Q: A phenylalanine sits in a loop of this target, next to a leucine and just beyond a pair of cysteines. The protein is a bacterial DUF1858 domain-containing protein, and the binder is a nanobody.

Target: MDKTTVSGGQQILPEMTVLDVVSRYKATQVVFKHYDRQAGECICCQALFETLETVAEKYGLNLEKLMADLEAAAG

Starting nanobody: DVQLVESGGGLVQPGGSLRLSCAASGFDDSINLMGWFRQAPGKEREFIGAIVLFFDSTYYAVSEKGRFTISRDNSKNTLYLQMNSLRPEDTAVYYCAAQVGGGHSPDPEYWDYWGQGTLVTVSS

Here is the predicted structure of the unmutated complex.
Amino acid sequence: MDKTTVSGGQQILPEMTVLDVVSRYKATQVVFKHYDRQAGECICCQALFETLETVAEKYGLNLEKLMADLEAAAG
Amino acid sequence: DVQLVESGGGLVQPGGSLRLSCAASGFDDSINLMGWFRQAPGKEREFIGAIVLFFDSTYYAVSEKGRFTISRDNSKNTLYLQMNSLRPEDTAVYYCAAQVGGGHSPDPEYWDYWGQGTLVTVSS
């Protein structure tokens, strides 16, 4: 089943939604909770179906850093 | 087998409150999301909100504006929809639903399991 867009060992992609990431890699939820303070709200509550790209834009986050943190938590 | 059974619907006056229940059974760990939809006569099924089962994060459709609250009984597979300040426009069949896998969309076509629905009528 070719639903992944992962290339070269990268598991987290910018087009994945918040829900997709935390559902596939449940350990990543702590990363989003860490970023909630910078966002000023609960990302998993308010942006559940938004892509990581949109989340980064919406909350002024560094997308590259967010994805790296999520990759590290995903293992 | 996965089963979802809604209850708690009925007749309520404008301004009133009602709590709907959805008893869930047969879930495995592939089901990560439960939610509520409603369908008013002559309209398409409308997403109300959802809860992520593994950490109780709730998400609401923008149109709901805080009158409805989704919760779970943490010891049971029961999902609740608390509806306050009800209006005639809230008259609809209310559905409980569940989605397998990682959250693709609130769009009804991405939801895998559905209850039979419970009718809520808001009328004086």

How do they meet?

A: Target F49, that phenylalanine, lies against binder L33 in CDR1, Y59 in CDR2 and P106 in CDR3. Binder F54 and F55 cover a helical patch around target V22. Numbering runs sequentially along each chain, with no antibody scheme. All structures and effects on binding here are computed, not measured.

Q: How does the N32H+Y59G mutant bind compared with the start?

A: It is predicted to bind more weakly, so the start remains the working design. Binder N32 only grazes target S23 and K26, whereas Y59 rests on target Q46, L48 and F49. Losing that ring is the likelier cause, but the mutant has no reliable pose to confirm it.

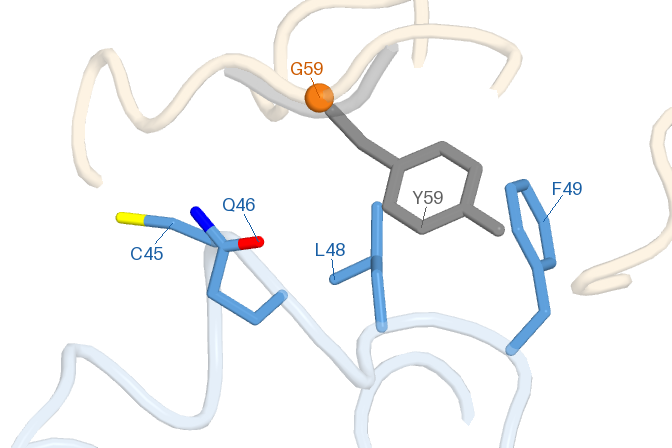
Y59G is overlaid on the earlier pose, with the old side chain gray, the new residue orange and target Q46, L48 and F49 blue. Here and below, any dashes link polar atoms that lie close in one sampled model; a bond that most other predictions lack is treated as absent in the text.

Q: Should F54E+G101L be considered a gain-of-binding mutant?

A: No, it loses predicted binding, and its placement is uncertain. Binder F54 covers target V22, S23 and K26, while G101 in CDR3 skims target S23. Glutamate may replace the ring's packing poorly, or leucine may crowd the helix.

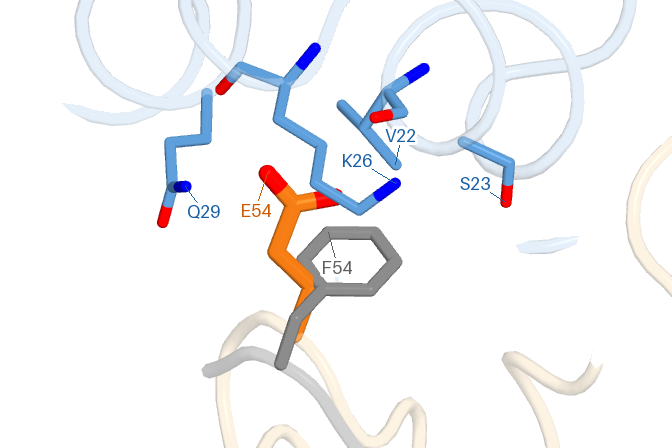
F54E is overlaid on the earlier pose beside target V22, S23 and K26.

Q: Before I order N32A+G102N, does it hurt binding?

A: No, it is predicted to help greatly, and it becomes the working design. Binder A32 still brushes target S23 but no longer K26. G102 lightly touches target L19, D20 and S23, whereas N102 has no stable partner. Binder F54 also loses its packing with target V22 and S23, and binder G103 its backbone hydrogen bond to target T17. These contacts do not explain the gain.

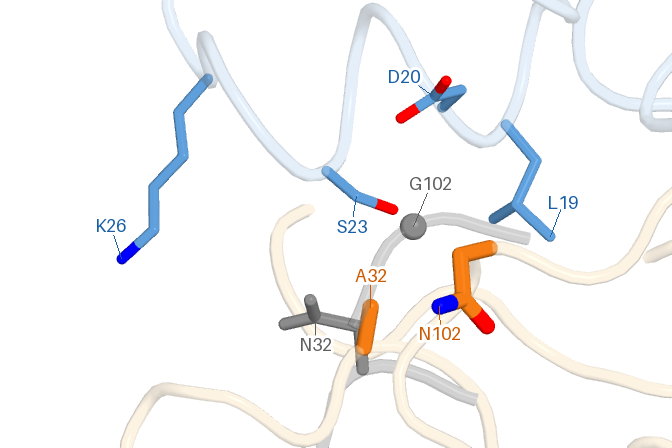
N32A+G102N is shown with target L19, D20, S23 and K26.

Q: Is binding increased, decreased or unchanged by A32S+V52A?

A: Sharply decreased, in the prediction. Binder V52 in CDR2 sits against target L48, and alanine may be too short to keep that hydrophobic contact. Serine also adds a hydroxyl near target S23. No dependable pose emerges, and either mutation could contribute.

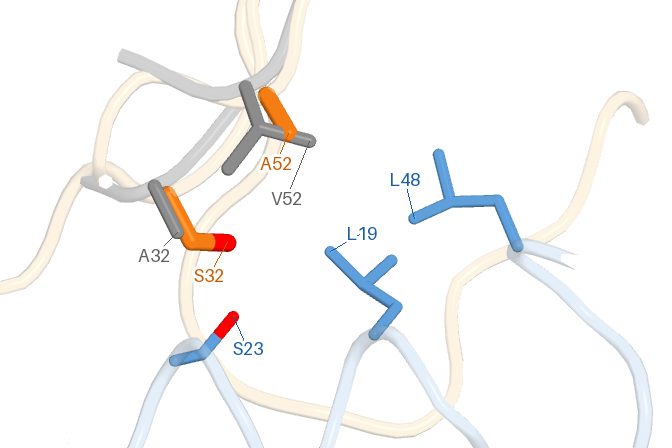
A32S+V52A is overlaid on the earlier pose near target L19, S23 and L48.

Q: How does T58V+G101L compare with the working design?

A: It is expected to bind far more weakly, with no clear pose. Binder T58 only grazes target C45, and valine is similar in size. Binder G101 lies close to target L19, D20 and S23, where leucine may lack room or restrict the loop's shape.

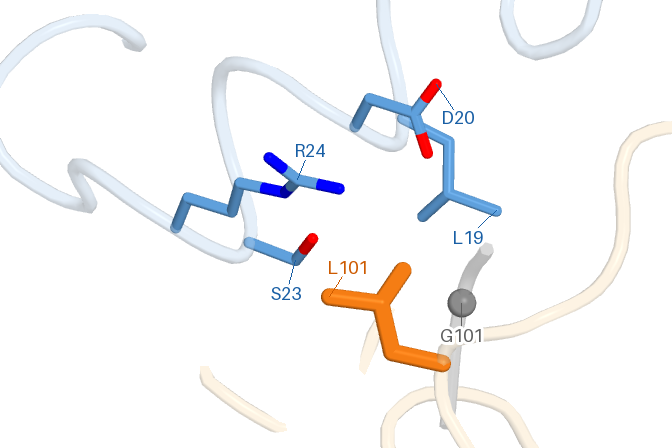
G101L is shown with target L19, D20, S23 and R24.

Q: Does L33V+F55R gain binding?

A: No, modelled binding falls steeply, and the complex is poorly defined. Binder L33 bridges target L19 and F49, while F55 contacts target V22, Q29 and C44. Shortening one hydrophobic side chain and giving the other a charge plausibly weakens both patches.

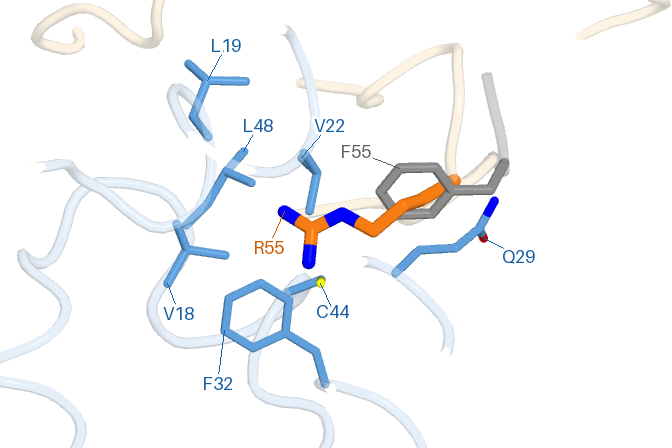
F55R is overlaid on the earlier pose among target V22, Q29, F32 and C44.

Q: Would ordering F54M+G101A cost me binding?

A: Yes, predicted binding suffers badly, with no trustworthy pose. In the working design, F54 leans on target K26 and G101 skims the helix around target D20. Methionine lacks the flat ring and alanine lacks glycine's backbone freedom, and either loss could matter.

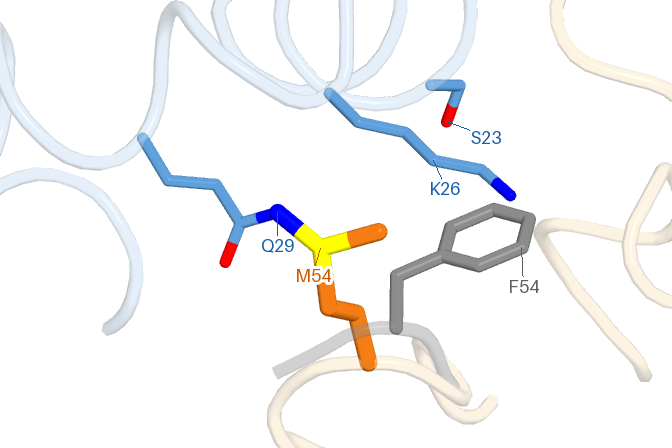
F54M is shown with target S23, K26 and Q29.

Q: How would you classify the effect of F55M+T58I?

A: Computed binding is increased, and both mutations join the working design. Binder M55 keeps the contacts with target Q29 and C44 but gives up V22, while binder F54 regains target V22 and S23. I58, like threonine, just brushes target C45. Flexible methionine may let the neighbouring ring settle, though neither mutation is assessed alone.

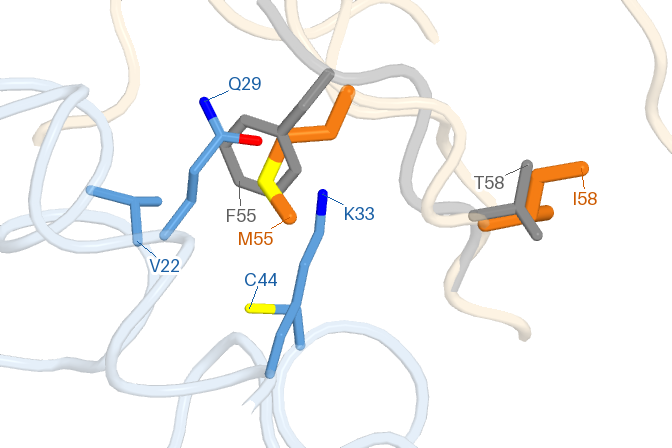
F55M+T58I is shown with target V22, Q29, K33 and C44.

Q: Describe how A32H+P106V binds relative to that design.

A: Much more weakly, by prediction, and without a settled pose. Binder P106 lies against target F49, and proline both suits an aromatic face and stiffens a loop. Valine may sacrifice those benefits, while histidine may be too bulky where alanine grazes target S23.

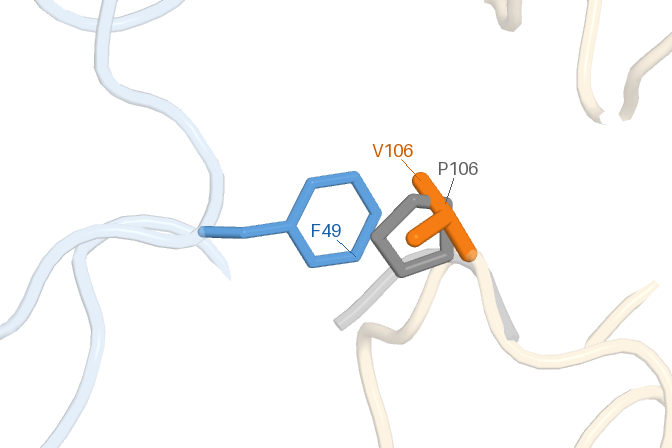
P106V is overlaid on the earlier pose beside target F49.

Q: Does F54M+Y59V count as a gain of binding?

A: No, a large loss is predicted. The pair removes the binder rings covering target V22, S23 and K26 on one side and Q46, L48 and F49 on the other. The replacements probably cover less surface, although their positions are uncertain.

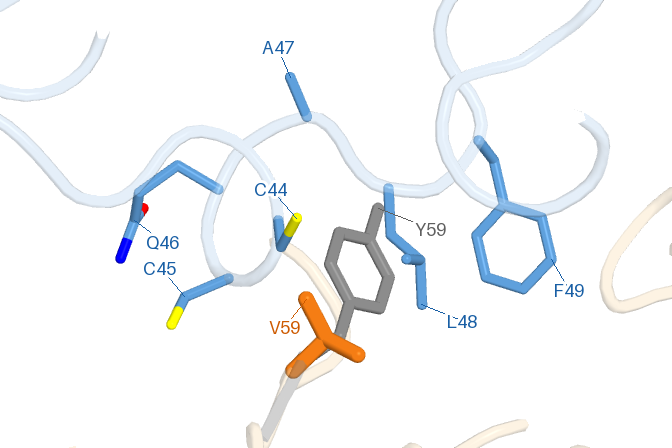
Y59V is overlaid on the earlier pose near target Q46, L48 and F49.

Q: Before S105R+P106L goes on the order sheet, does it hurt?

A: Yes, binding is expected to suffer greatly, and no convincing pose results. Binder S105 lightly touches target F49, and P106 sits firmly against it. Larger side chains and the loss of proline may distort this stretch of CDR3.

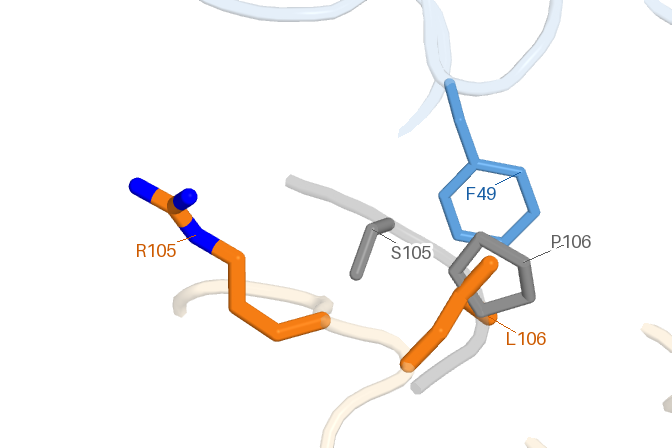
S105R+P106L is shown with target F49.

Q: Is binding increased, decreased or unchanged with F54W+M55L?

A: Essentially unchanged in the prediction, so the working design keeps F54 and M55. Binder W54 covers the same target V22, S23 and K26 and adds a hydrogen bond to the V22 backbone. L55 retains target Q29 and C44, while binder S57 shifts from target C44 to C45. Similar chemistry seems tolerated, and the added bond brings the pair no net advantage.

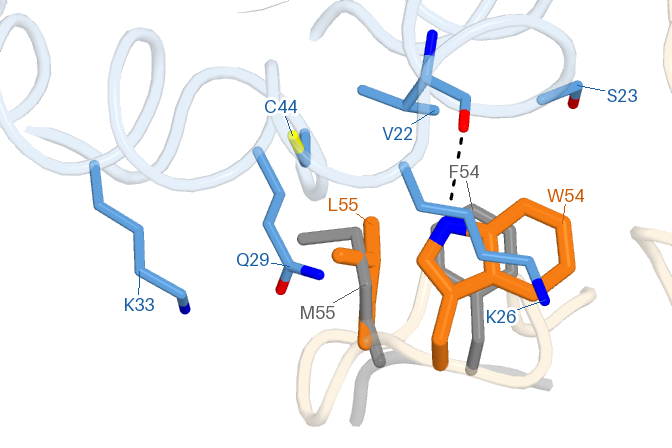
F54W+M55L is shown with target V22, S23, K26, Q29 and C44.

Q: How does F54R+Y59F bind compared with the working design?

A: It is modelled as far weaker, with no reliable placement. Arginine would put a positive charge where F54 meets target K26, which could be repulsive. Y59F keeps the ring used against target Q46, L48 and F49 but drops its hydroxyl, whose value this pair cannot isolate.

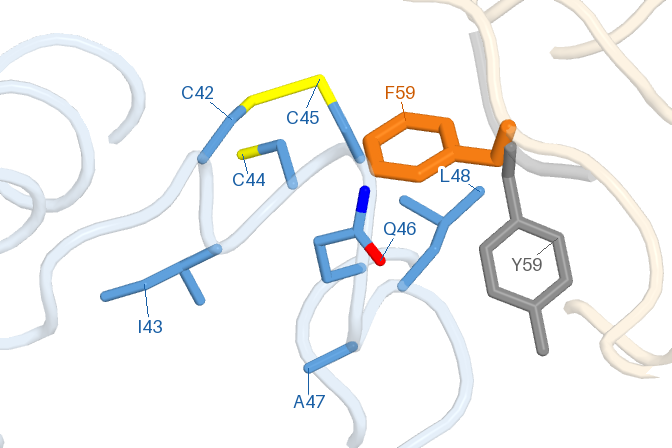
Y59F is overlaid on the earlier pose near target C44, C45, Q46 and L48.

Q: Is F54D+Y59T a gain-of-binding mutant?

A: No, predicted binding drops heavily, and the pose is unresolved. Small polar side chains probably cannot replace the rings lying on target V22 and F49, even with target K26 available as a partner for aspartate.

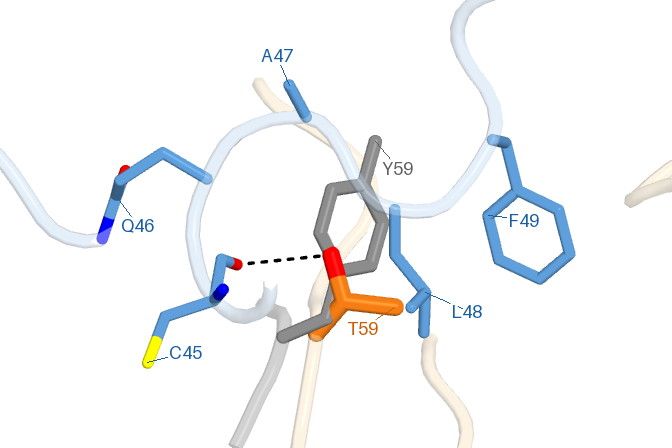
Y59T is shown with target Q46, L48 and F49.

Q: If I order G101L+G103W, does binding suffer?

A: Yes, severely, according to the prediction. Binder L101 presses on target S23, which glycine only skims, and W103 trades glancing contacts with target T17, L19 and F49 for E15 and D20. Binder V52 and H104 pick up target L19, and S57 swaps packing on target C44 for a hydrogen bond to its backbone, but Y59 loses target Q46. The added bulk may shift the binder into a poorer fit despite the new contacts.

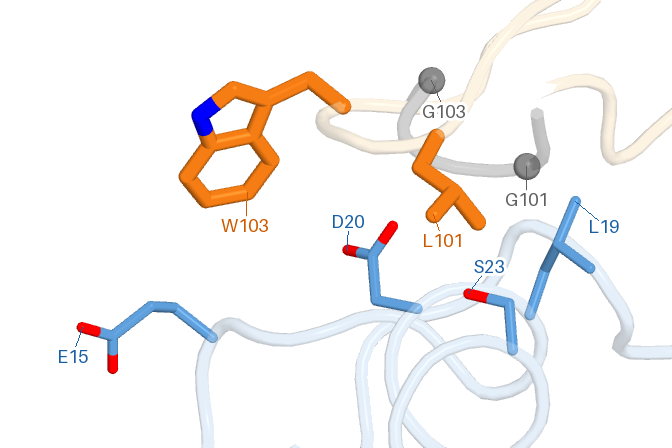
G101L+G103W is shown with target E15, L19, D20 and S23.

Q: Classify the effect of S57A+H104Q.

A: Predicted binding is increased, and the working design takes both mutations. Binder A57 sits against target C44 as serine does, and Q104 grazes target T17 and F49 as histidine does. Alanine may better suit the fairly nonpolar cysteine, but the unchanged contacts leave the cause open.

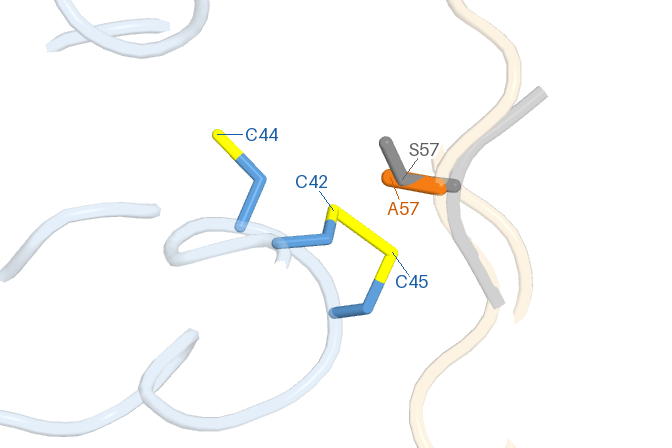
S57A is shown with target C42, C44 and C45.

Q: How does A32V+G101K bind by comparison?

A: It is predicted to bind more weakly and is not kept. Binder V32 meets target S23 more fully than alanine does, and binder L33 gains packing with target F49. K101 brushes target S23 but loses glycine's light contacts with L19 and D20. Small residues may simply fit this helix better.

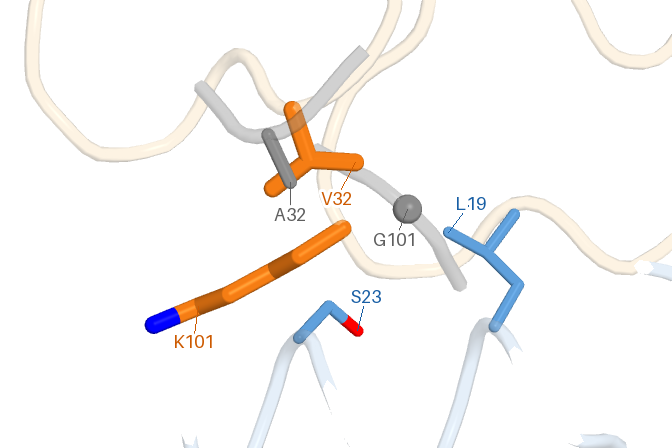
A32V+G101K is shown with target L19 and S23.

Q: Which design ranks best overall?

A: The one carrying N32A+F55M+S57A+T58I+G102N+H104Q. Its predicted binding is far better than the start's, and its interface is modelled with moderate confidence.

Its sequence: DVQLVESGGGLVQPGGSLRLSCAASGFDDSIALMGWFRQAPGKEREFIGAIVLFMDAIYYAVSEKGRFTISRDNSKNTLYLQMNSLRPEDTAVYYCAAQVGNGQSPDPEYWDYWGQGTLVTVSS

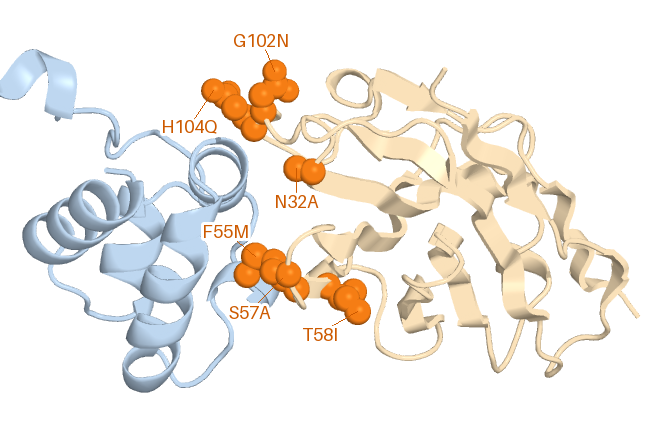
The final complex has the target in pale blue, the binder in pale orange and the side chains that differ from the start as orange spheres.

Q: What does this target want from a binder?

A: The predictions favor mostly hydrophobic packing, led by CDR2. Binder Y59 covers target Q46, L48 and F49, supported by binder V52 on target L48, P106 on target F49 and L33 on target L19. Binder position 54 suits an aromatic ring against target V22, S23 and K26. Position 55 suits methionine, or leucine alongside W54, against target Q29 and C44, and a small A57 also fits against that cysteine.

At the binder's rim, they favor alanine at 32 and glycine at 101 and 103, with I58, N102 and Q104 carried along without a clear contact role. They disfavor charge at 54 or 55, shorter side chains at 33, 52 or 59, replacing P106, and bulk at 32, 101 or 103. Every mutation comes paired with another, so each of these preferences remains an inference.